# Tuning a nanobody against a putative inner membrane protein

The target was a putative inner membrane protein from Pseudomonadota, or possibly one domain of it.

Target sequence: MTPRTTALAFLGHLAEGAPDRAAALLAPDAVMTFPGGATFRDLAELAAWSAPRYARIAKRIERAEESAGAVYVSGTLEGAWPDGTPFSGIRFIDRFEVADGLILRQEVWNDMAEHRP

Starting nanobody (VHH): QVQLVESGGGLVQAGGSLRLSCAASGRGFSDYSMGWFRQAPGKEREFVAAIRFIDGSTYYADSVKGRFTISRDNAKNTVYLQMNSLKPEDTAVYYCAAMLVGYGDYKRAEWYNYWGQGTQVTVSS

Modelled complex:
Amino acid sequence: MTPRTTALAFLGHLAEGAPDRAAALLAPDAVMTFPGGATFRDLAELAAWSAPRYARIAKRIERAEESAGAVYVSGTLEGAWPDGTPFSGIRFIDRFEVADGLILRQEVWNDMAEHRP
Amino acid sequence: QVQLVESGGGLVQAGGSLRLSCAASGRGFSDYSMGWFRQAPGKEREFVAAIRFIDGSTYYADSVKGRFTISRDNAKNTVYLQMNSLKPEDTAVYYCAAMLVGYGDYKRAEWYNYWGQGTQVTVSS
């Protein structure tokens, strides 16, 4: 798998509710950094951090590019806030570092703070 | 970015077969999940079939299951829809579509990033 395909597969497995398959794409010491600098080393920790922040969320991926040794995936978020109010069109970009078919690092930026009710 | 062009449509008798092709140009074809949708006059566009980029898993609308087969040839940047046992209700414009990430929302047309112009399939009784 290419680095680009690895990053897309990881996001796809998460979106399909297959976290064990997503976790298999993480290097043992992988680090995932989310907006506000929140940092996680496993998907269960990330899920716990995410749980109170929205009821559901999905990434509508518009671009995925490999550049300068990294993979950049961007698009918009859609979903629902914890009270069930829908949202869409919130911009995001993920940066992945990938080696030997495994994700070493994921960094996530988005505009959710600008859209919080 | 990918550009999609459908071909292979036409007029066919009920019970007949037809094979649609969708040629893709642009980079990264193998990283797209591909789908077929169709739209009959006066109706909303409906999901027909999809194939995931990750593992090649296939999905079909109930109305075509067992009669239609989606496949892909990454070497030729092409996706196919083999339509067997055609019925008059299969008459529609068929659209090829591409989604950059192949996850379970393959039935929702709004999740597909790129679309072809469509090819007409007409099934006569």

Residues are numbered sequentially along each chain, without an antibody numbering scheme. The site combined a helical face, mainly Arg4 to Glu16, with strand residues Ala58 to Ala64 and Glu78. The binder's CDR1 and CDR2 loops mostly met the helix, while CDR3 lay mainly against the strands. All structures and binding changes here were computed rather than measured.

Each design was made from, and compared with, the best so far, called the working design.

## Design 1

The bottom line on Asp31 to Tyr, Tyr103 to Gln, Trp111 to Gln and Asn113 to Phe was far poorer predicted binding. Binder Asp31 had formed a salt bridge with target Arg4, Tyr103 and Asn113 had hydrogen-bonded to the target's strand backbone, and Trp111 had rested on the strands. The variant could not be placed reliably, and no single mutation could be blamed.

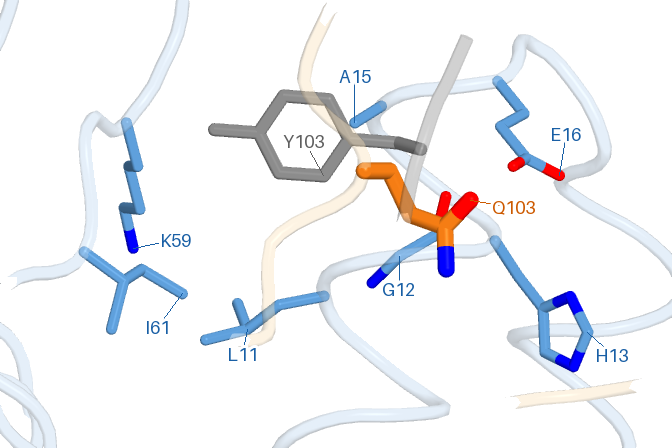
Tyr103 to Gln, overlaid on the earlier pose, with the old side chain gray, the new one orange, and target residues including Gly12, Ala15 and Lys59 blue. Each close-up shows one of several predicted models, with close polar atoms joined by dashes; the description keeps to bonds found in a majority of the models.

## Design 2

Introducing Trp111 to Tyr and Asn113 to Ser sharply decreased predicted affinity and left the binding geometry uncertain. Trp111 had covered target Ala58, Lys59, Arg60 and Glu78. Tyrosine's smaller ring may have covered less of that patch, and serine may have fallen short of Asn113's partner, the target Ile61 backbone.

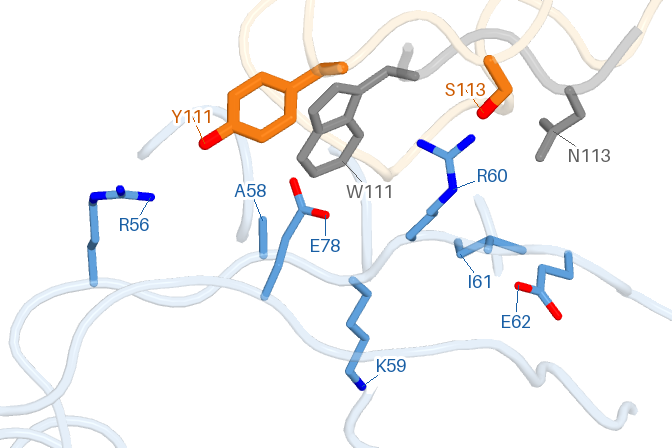
Trp111 to Tyr and Asn113 to Ser, beside target Ala58 to Glu62 and Glu78.

## Design 3

With Ile54 to Leu, Tyr103 to Asn, Lys107 to Arg and Glu110 to Thr, predicted engagement of the target intensified. Leu54 stayed against target Ala9 and exchanged His13 for Gly12. Thr110 kept the hydrogen bond to target Arg60, which used the binder's backbone. Asn103 gave up tyrosine's contacts with target Gly12, Ala15 and Lys59, and position 107 had no lasting contact either way. These contacts did not explain the gain. The variant became the working design.

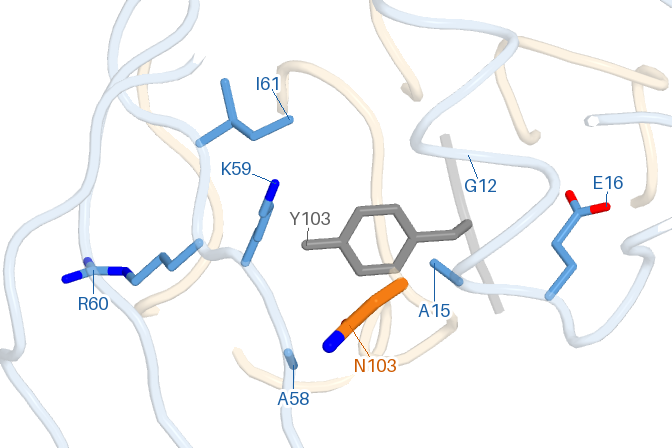
Tyr103 to Asn, with target Gly12, Ala15, Lys59 and Ile61.

## Design 4

The Asp31 to Glu variant and the working design were predicted to bind about equally. Glutamate lost packing against target Leu8 but kept the Arg4 salt bridge and Thr5 hydrogen bond, suggesting that either acid could serve. Asp31 was retained.

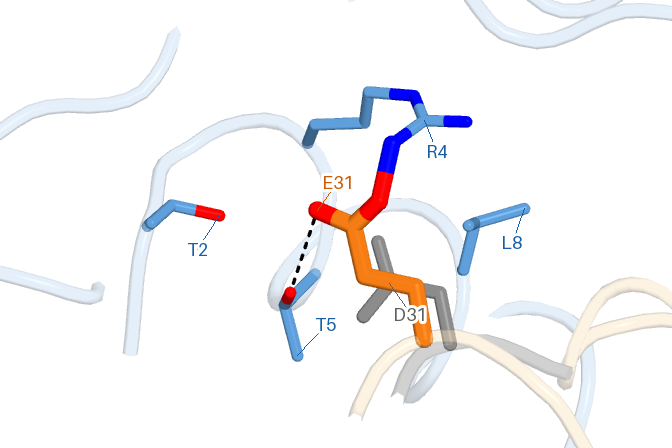
Asp31 to Glu, with target Arg4, Thr5 and Leu8.

## Design 5

Predicted affinity for the Arg108 to Lys variant went down. Arginine had formed a salt bridge with target Glu78, whereas lysine found no stable partner. Both are positive, so arginine's longer reach and broad guanidinium group probably mattered. Arg108 stayed.

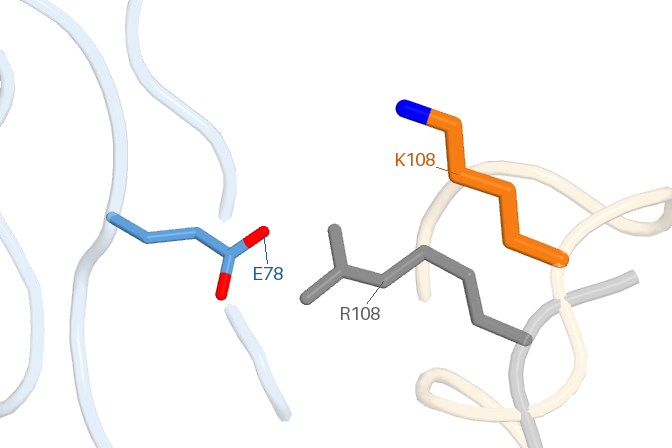
Arg108 to Lys, with target Glu78.

## Design 6

Together, Asp31 to Ser, Tyr32 to Phe, Leu54 to Phe and Trp111 to Tyr gave far poorer predicted binding. No dependable model of the complex emerged. Removing the acid facing target Arg4 and shrinking the ring over the strands were plausible causes, though extra bulk beside target Ala9 could also have contributed.

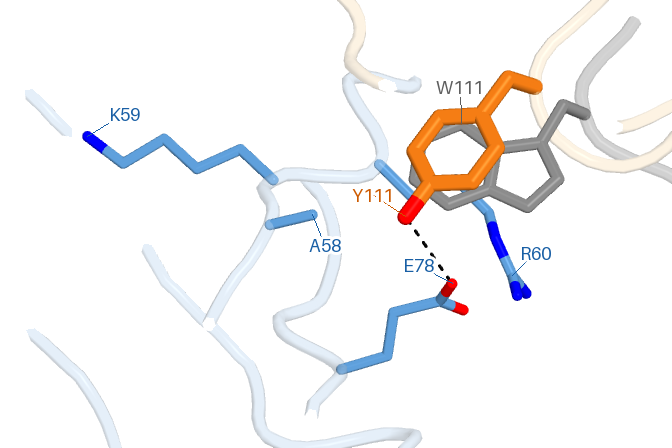
Trp111 to Tyr, with target Ala58, Lys59, Arg60 and Glu78.

## Design 7

Introducing Trp111 to Glu and Asn113 to Lys greatly decreased computed affinity, and the new contacts could not be established. In the earlier geometry, an acid would replace the broad ring beside target Glu78, and lysine would sit near target Arg60. Lost packing and charge repulsion may both have hurt.

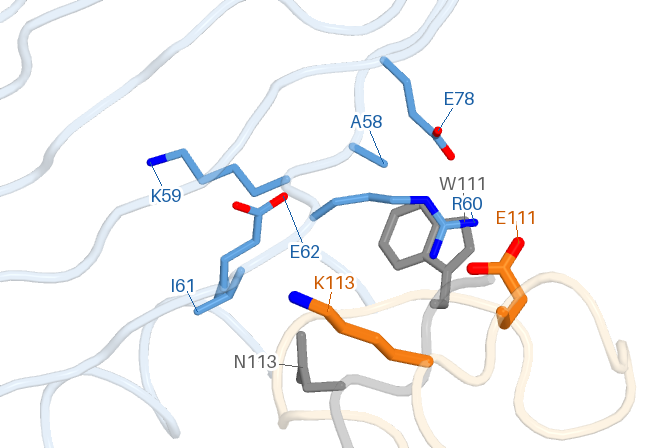
Trp111 to Glu and Asn113 to Lys, with target Arg60, Ile61 and Glu78.

## Design 8

With Gly28 to Lys, Tyr32 to Phe, Arg52 to Lys and Val101 to Ser, modelled engagement persisted essentially unchanged. Lys52 preserved the salt bridge to target Glu16, and positions 28 and 32 lost only glancing contact with target Arg4. Ser101 merely brushed target Leu8, where valine had packed, while binder Leu54 gained contact with target His13. Small effects may have cancelled, and design 3 remained the working design.

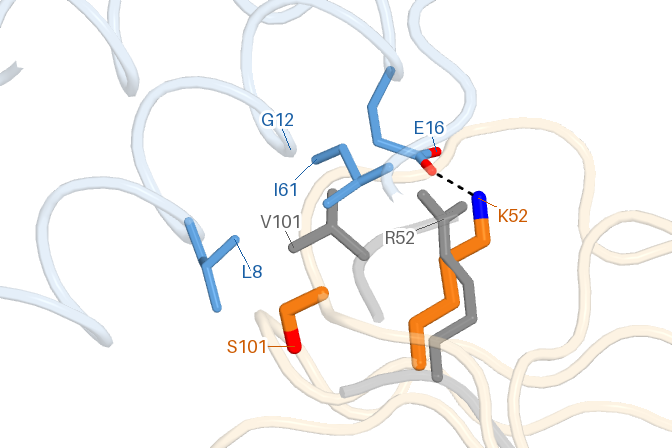
Val101 to Ser and Arg52 to Lys, with target Leu8, Glu16 and Ile61.

## Design 9

Set against the working design, the Asp31 to Asn variant was predicted to bind far more weakly. Its placement on the target became uncertain. Asparagine resembles aspartate in size but lacks the charge. Since glutamate had been tolerated, this isolated mutation pointed to the importance of the salt bridge with target Arg4.

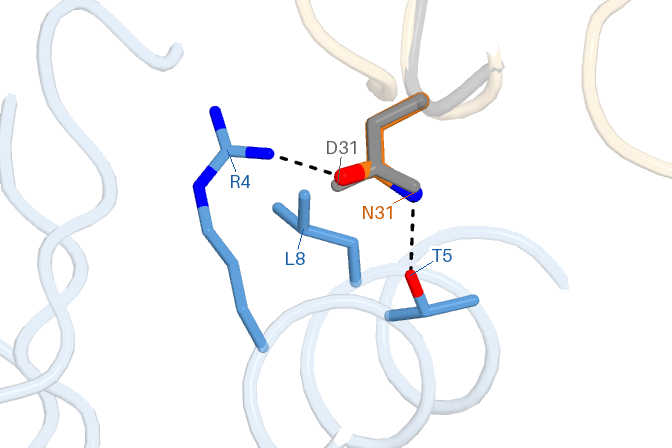
Asp31 to Asn, with target Arg4, Thr5 and Leu8.

## Design 10

Predicted affinity for the variant with Asp31 to Gly and Leu54 to Arg fell steeply, and no trustworthy binding geometry remained. Glycine removed the acid facing target Arg4, which alone might have explained the fall. Any cost of putting charged arginine where leucine had met target Ala9 and Gly12 could not be separated out.

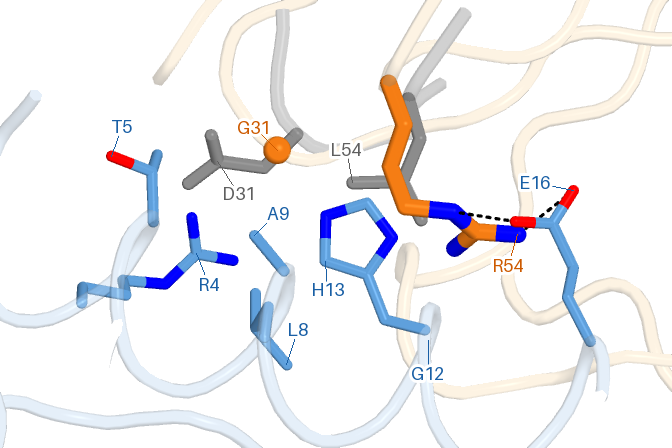
Leu54 to Arg and Asp31 to Gly, with target Arg4, Ala9 and Gly12.

## Design 11

The bottom line on Ser33 to Asn and Asp105 to Ser was improved predicted binding. Asp105 had sat near target Glu78, so neutral serine plausibly relieved repulsion. Neither new side chain held a consistent target contact, but binder Tyr106 gained packing and a hydrogen bond with target Glu16. The mutations were not tried separately, and both entered the working design.

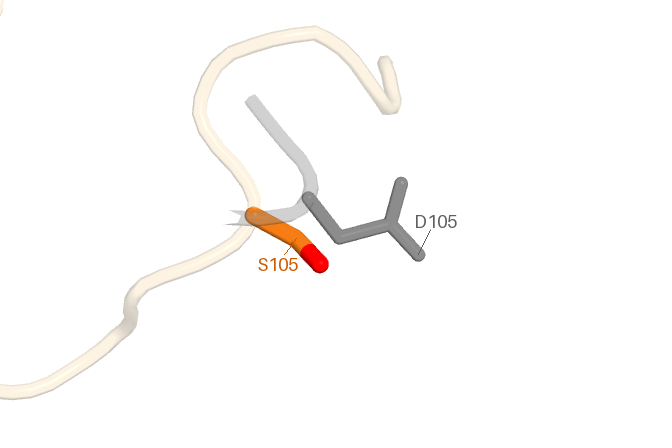
Asp105 to Ser, with no target residue near enough to draw.

## Design 12

Introducing Leu54 to Ile, Asn103 to Tyr, Arg107 to Lys and Thr110 to Asp decreased predicted affinity. By now, Asn103 lay against target Ile61 and hydrogen-bonded to its backbone, whereas tyrosine only grazed target Gly12, Glu16 and Lys59. Binder Tyr106 also lost its hold on Glu16. These losses offered a likely explanation, since Ile54 still met target Ala9 and Asp110 kept the backbone bond to target Arg60. Design 11 was retained.

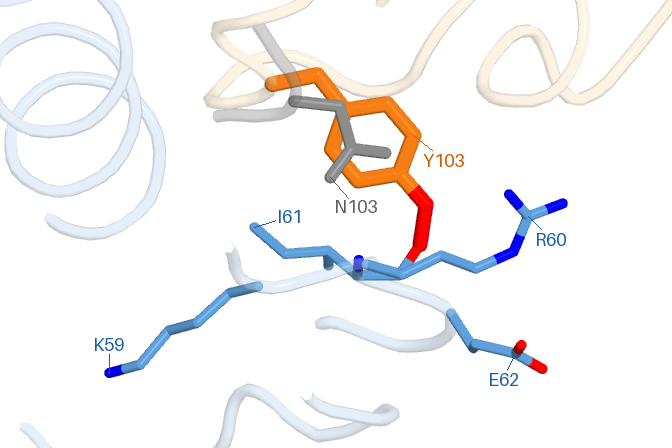
Asn103 to Tyr, with target Lys59 to Glu62.

## Design 13

Predicted engagement by the Val101 to Gly variant intensified greatly. Valine had packed against target Leu8, which glycine only skimmed. However, binder Phe53 now settled onto target Leu8 and Ala9, and Asp31 onto target Thr5, although Asn113 lost its hydrogen bond to target Ile61. Removing the side chain may have let neighbouring loops sit closer, or allowed a backbone shape less accessible to valine or serine. Gly101 joined the working design.

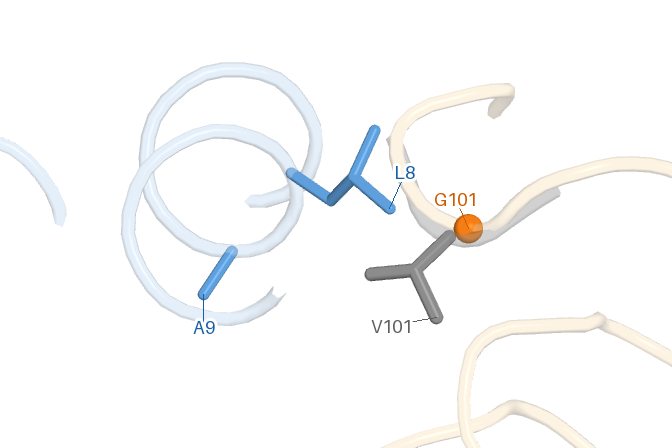
Val101 to Gly, with target Leu8 and Ala9.

## Design 14

Compared with the working design, the variant with Asp31 to Asn and Leu54 to Ala was expected to bind far more weakly. Asn31 still hydrogen-bonded to target Thr5 and touched Leu8, but the Arg4 salt bridge vanished. Ala54 lost leucine's packing against target Ala9. The result again fitted a need for charge at position 31, though both mutations may have contributed.

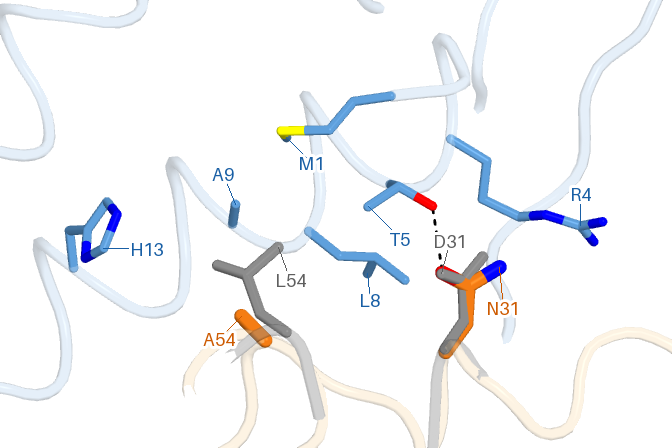
Asp31 to Asn and Leu54 to Ala, with target Arg4, Thr5, Leu8 and Ala9.

## Design 15

Predicted affinity with Gly102 to Leu and Asn113 to Asp dropped sharply, and the complex could not be modelled with confidence. Gly102 had lightly touched target Leu8, Leu11, Gly12, Ala15 and Ile61, probably leaving too little room for leucine. Asp113 may also have been repelled by target Glu62. Neither mutation was kept.

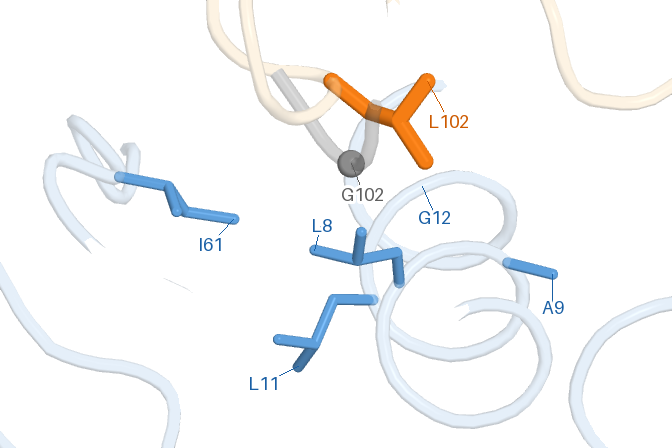
Gly102 to Leu, with target Leu8, Leu11, Gly12 and Ile61.

## What the predictions favored

Design 13 was the best overall, with a confidently modelled interface and far better predicted binding than the start. It carried Ser33 to Asn, Ile54 to Leu, Val101 to Gly, Tyr103 to Asn, Asp105 to Ser, Lys107 to Arg and Glu110 to Thr.

Final sequence: QVQLVESGGGLVQAGGSLRLSCAASGRGFSDYNMGWFRQAPGKEREFVAAIRFLDGSTYYADSVKGRFTISRDNAKNTVYLQMNSLKPEDTAVYYCAAMLGGNGSYRRATWYNYWGQGTQVTVSS

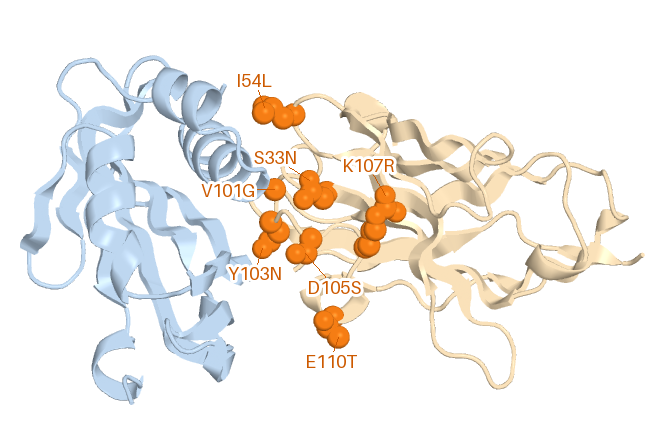
The final complex, with the target pale blue, the binder pale orange, and side chains that differ from the start as orange spheres.

Along the helix, the predictions favored an acid at binder position 31, facing target Arg4, and glycine at 101. Hydrophobic Phe53 and Leu54 covered the target's Leu8 and Ala9 patch, while a positive residue at 52 and the hydrogen-bonding Tyr106 met target Glu16.

Along the strands, they favored arginine at 108 for target Glu78 and apparently the broad ring of Trp111, although that residue was never mutated alone. Binder Leu100 lay against target Ile61 and Arg63, Asn103 bonded to the target's backbone at Ile61, and the backbone of residue 110 held target Arg60.

The clearest changes to avoid were neutralizing position 31 and replacing Arg108 with lysine. Combined mutations also argued, less directly, against replacing Trp111, adding bulk at 102, or leaving an acid at 105 near target Glu78.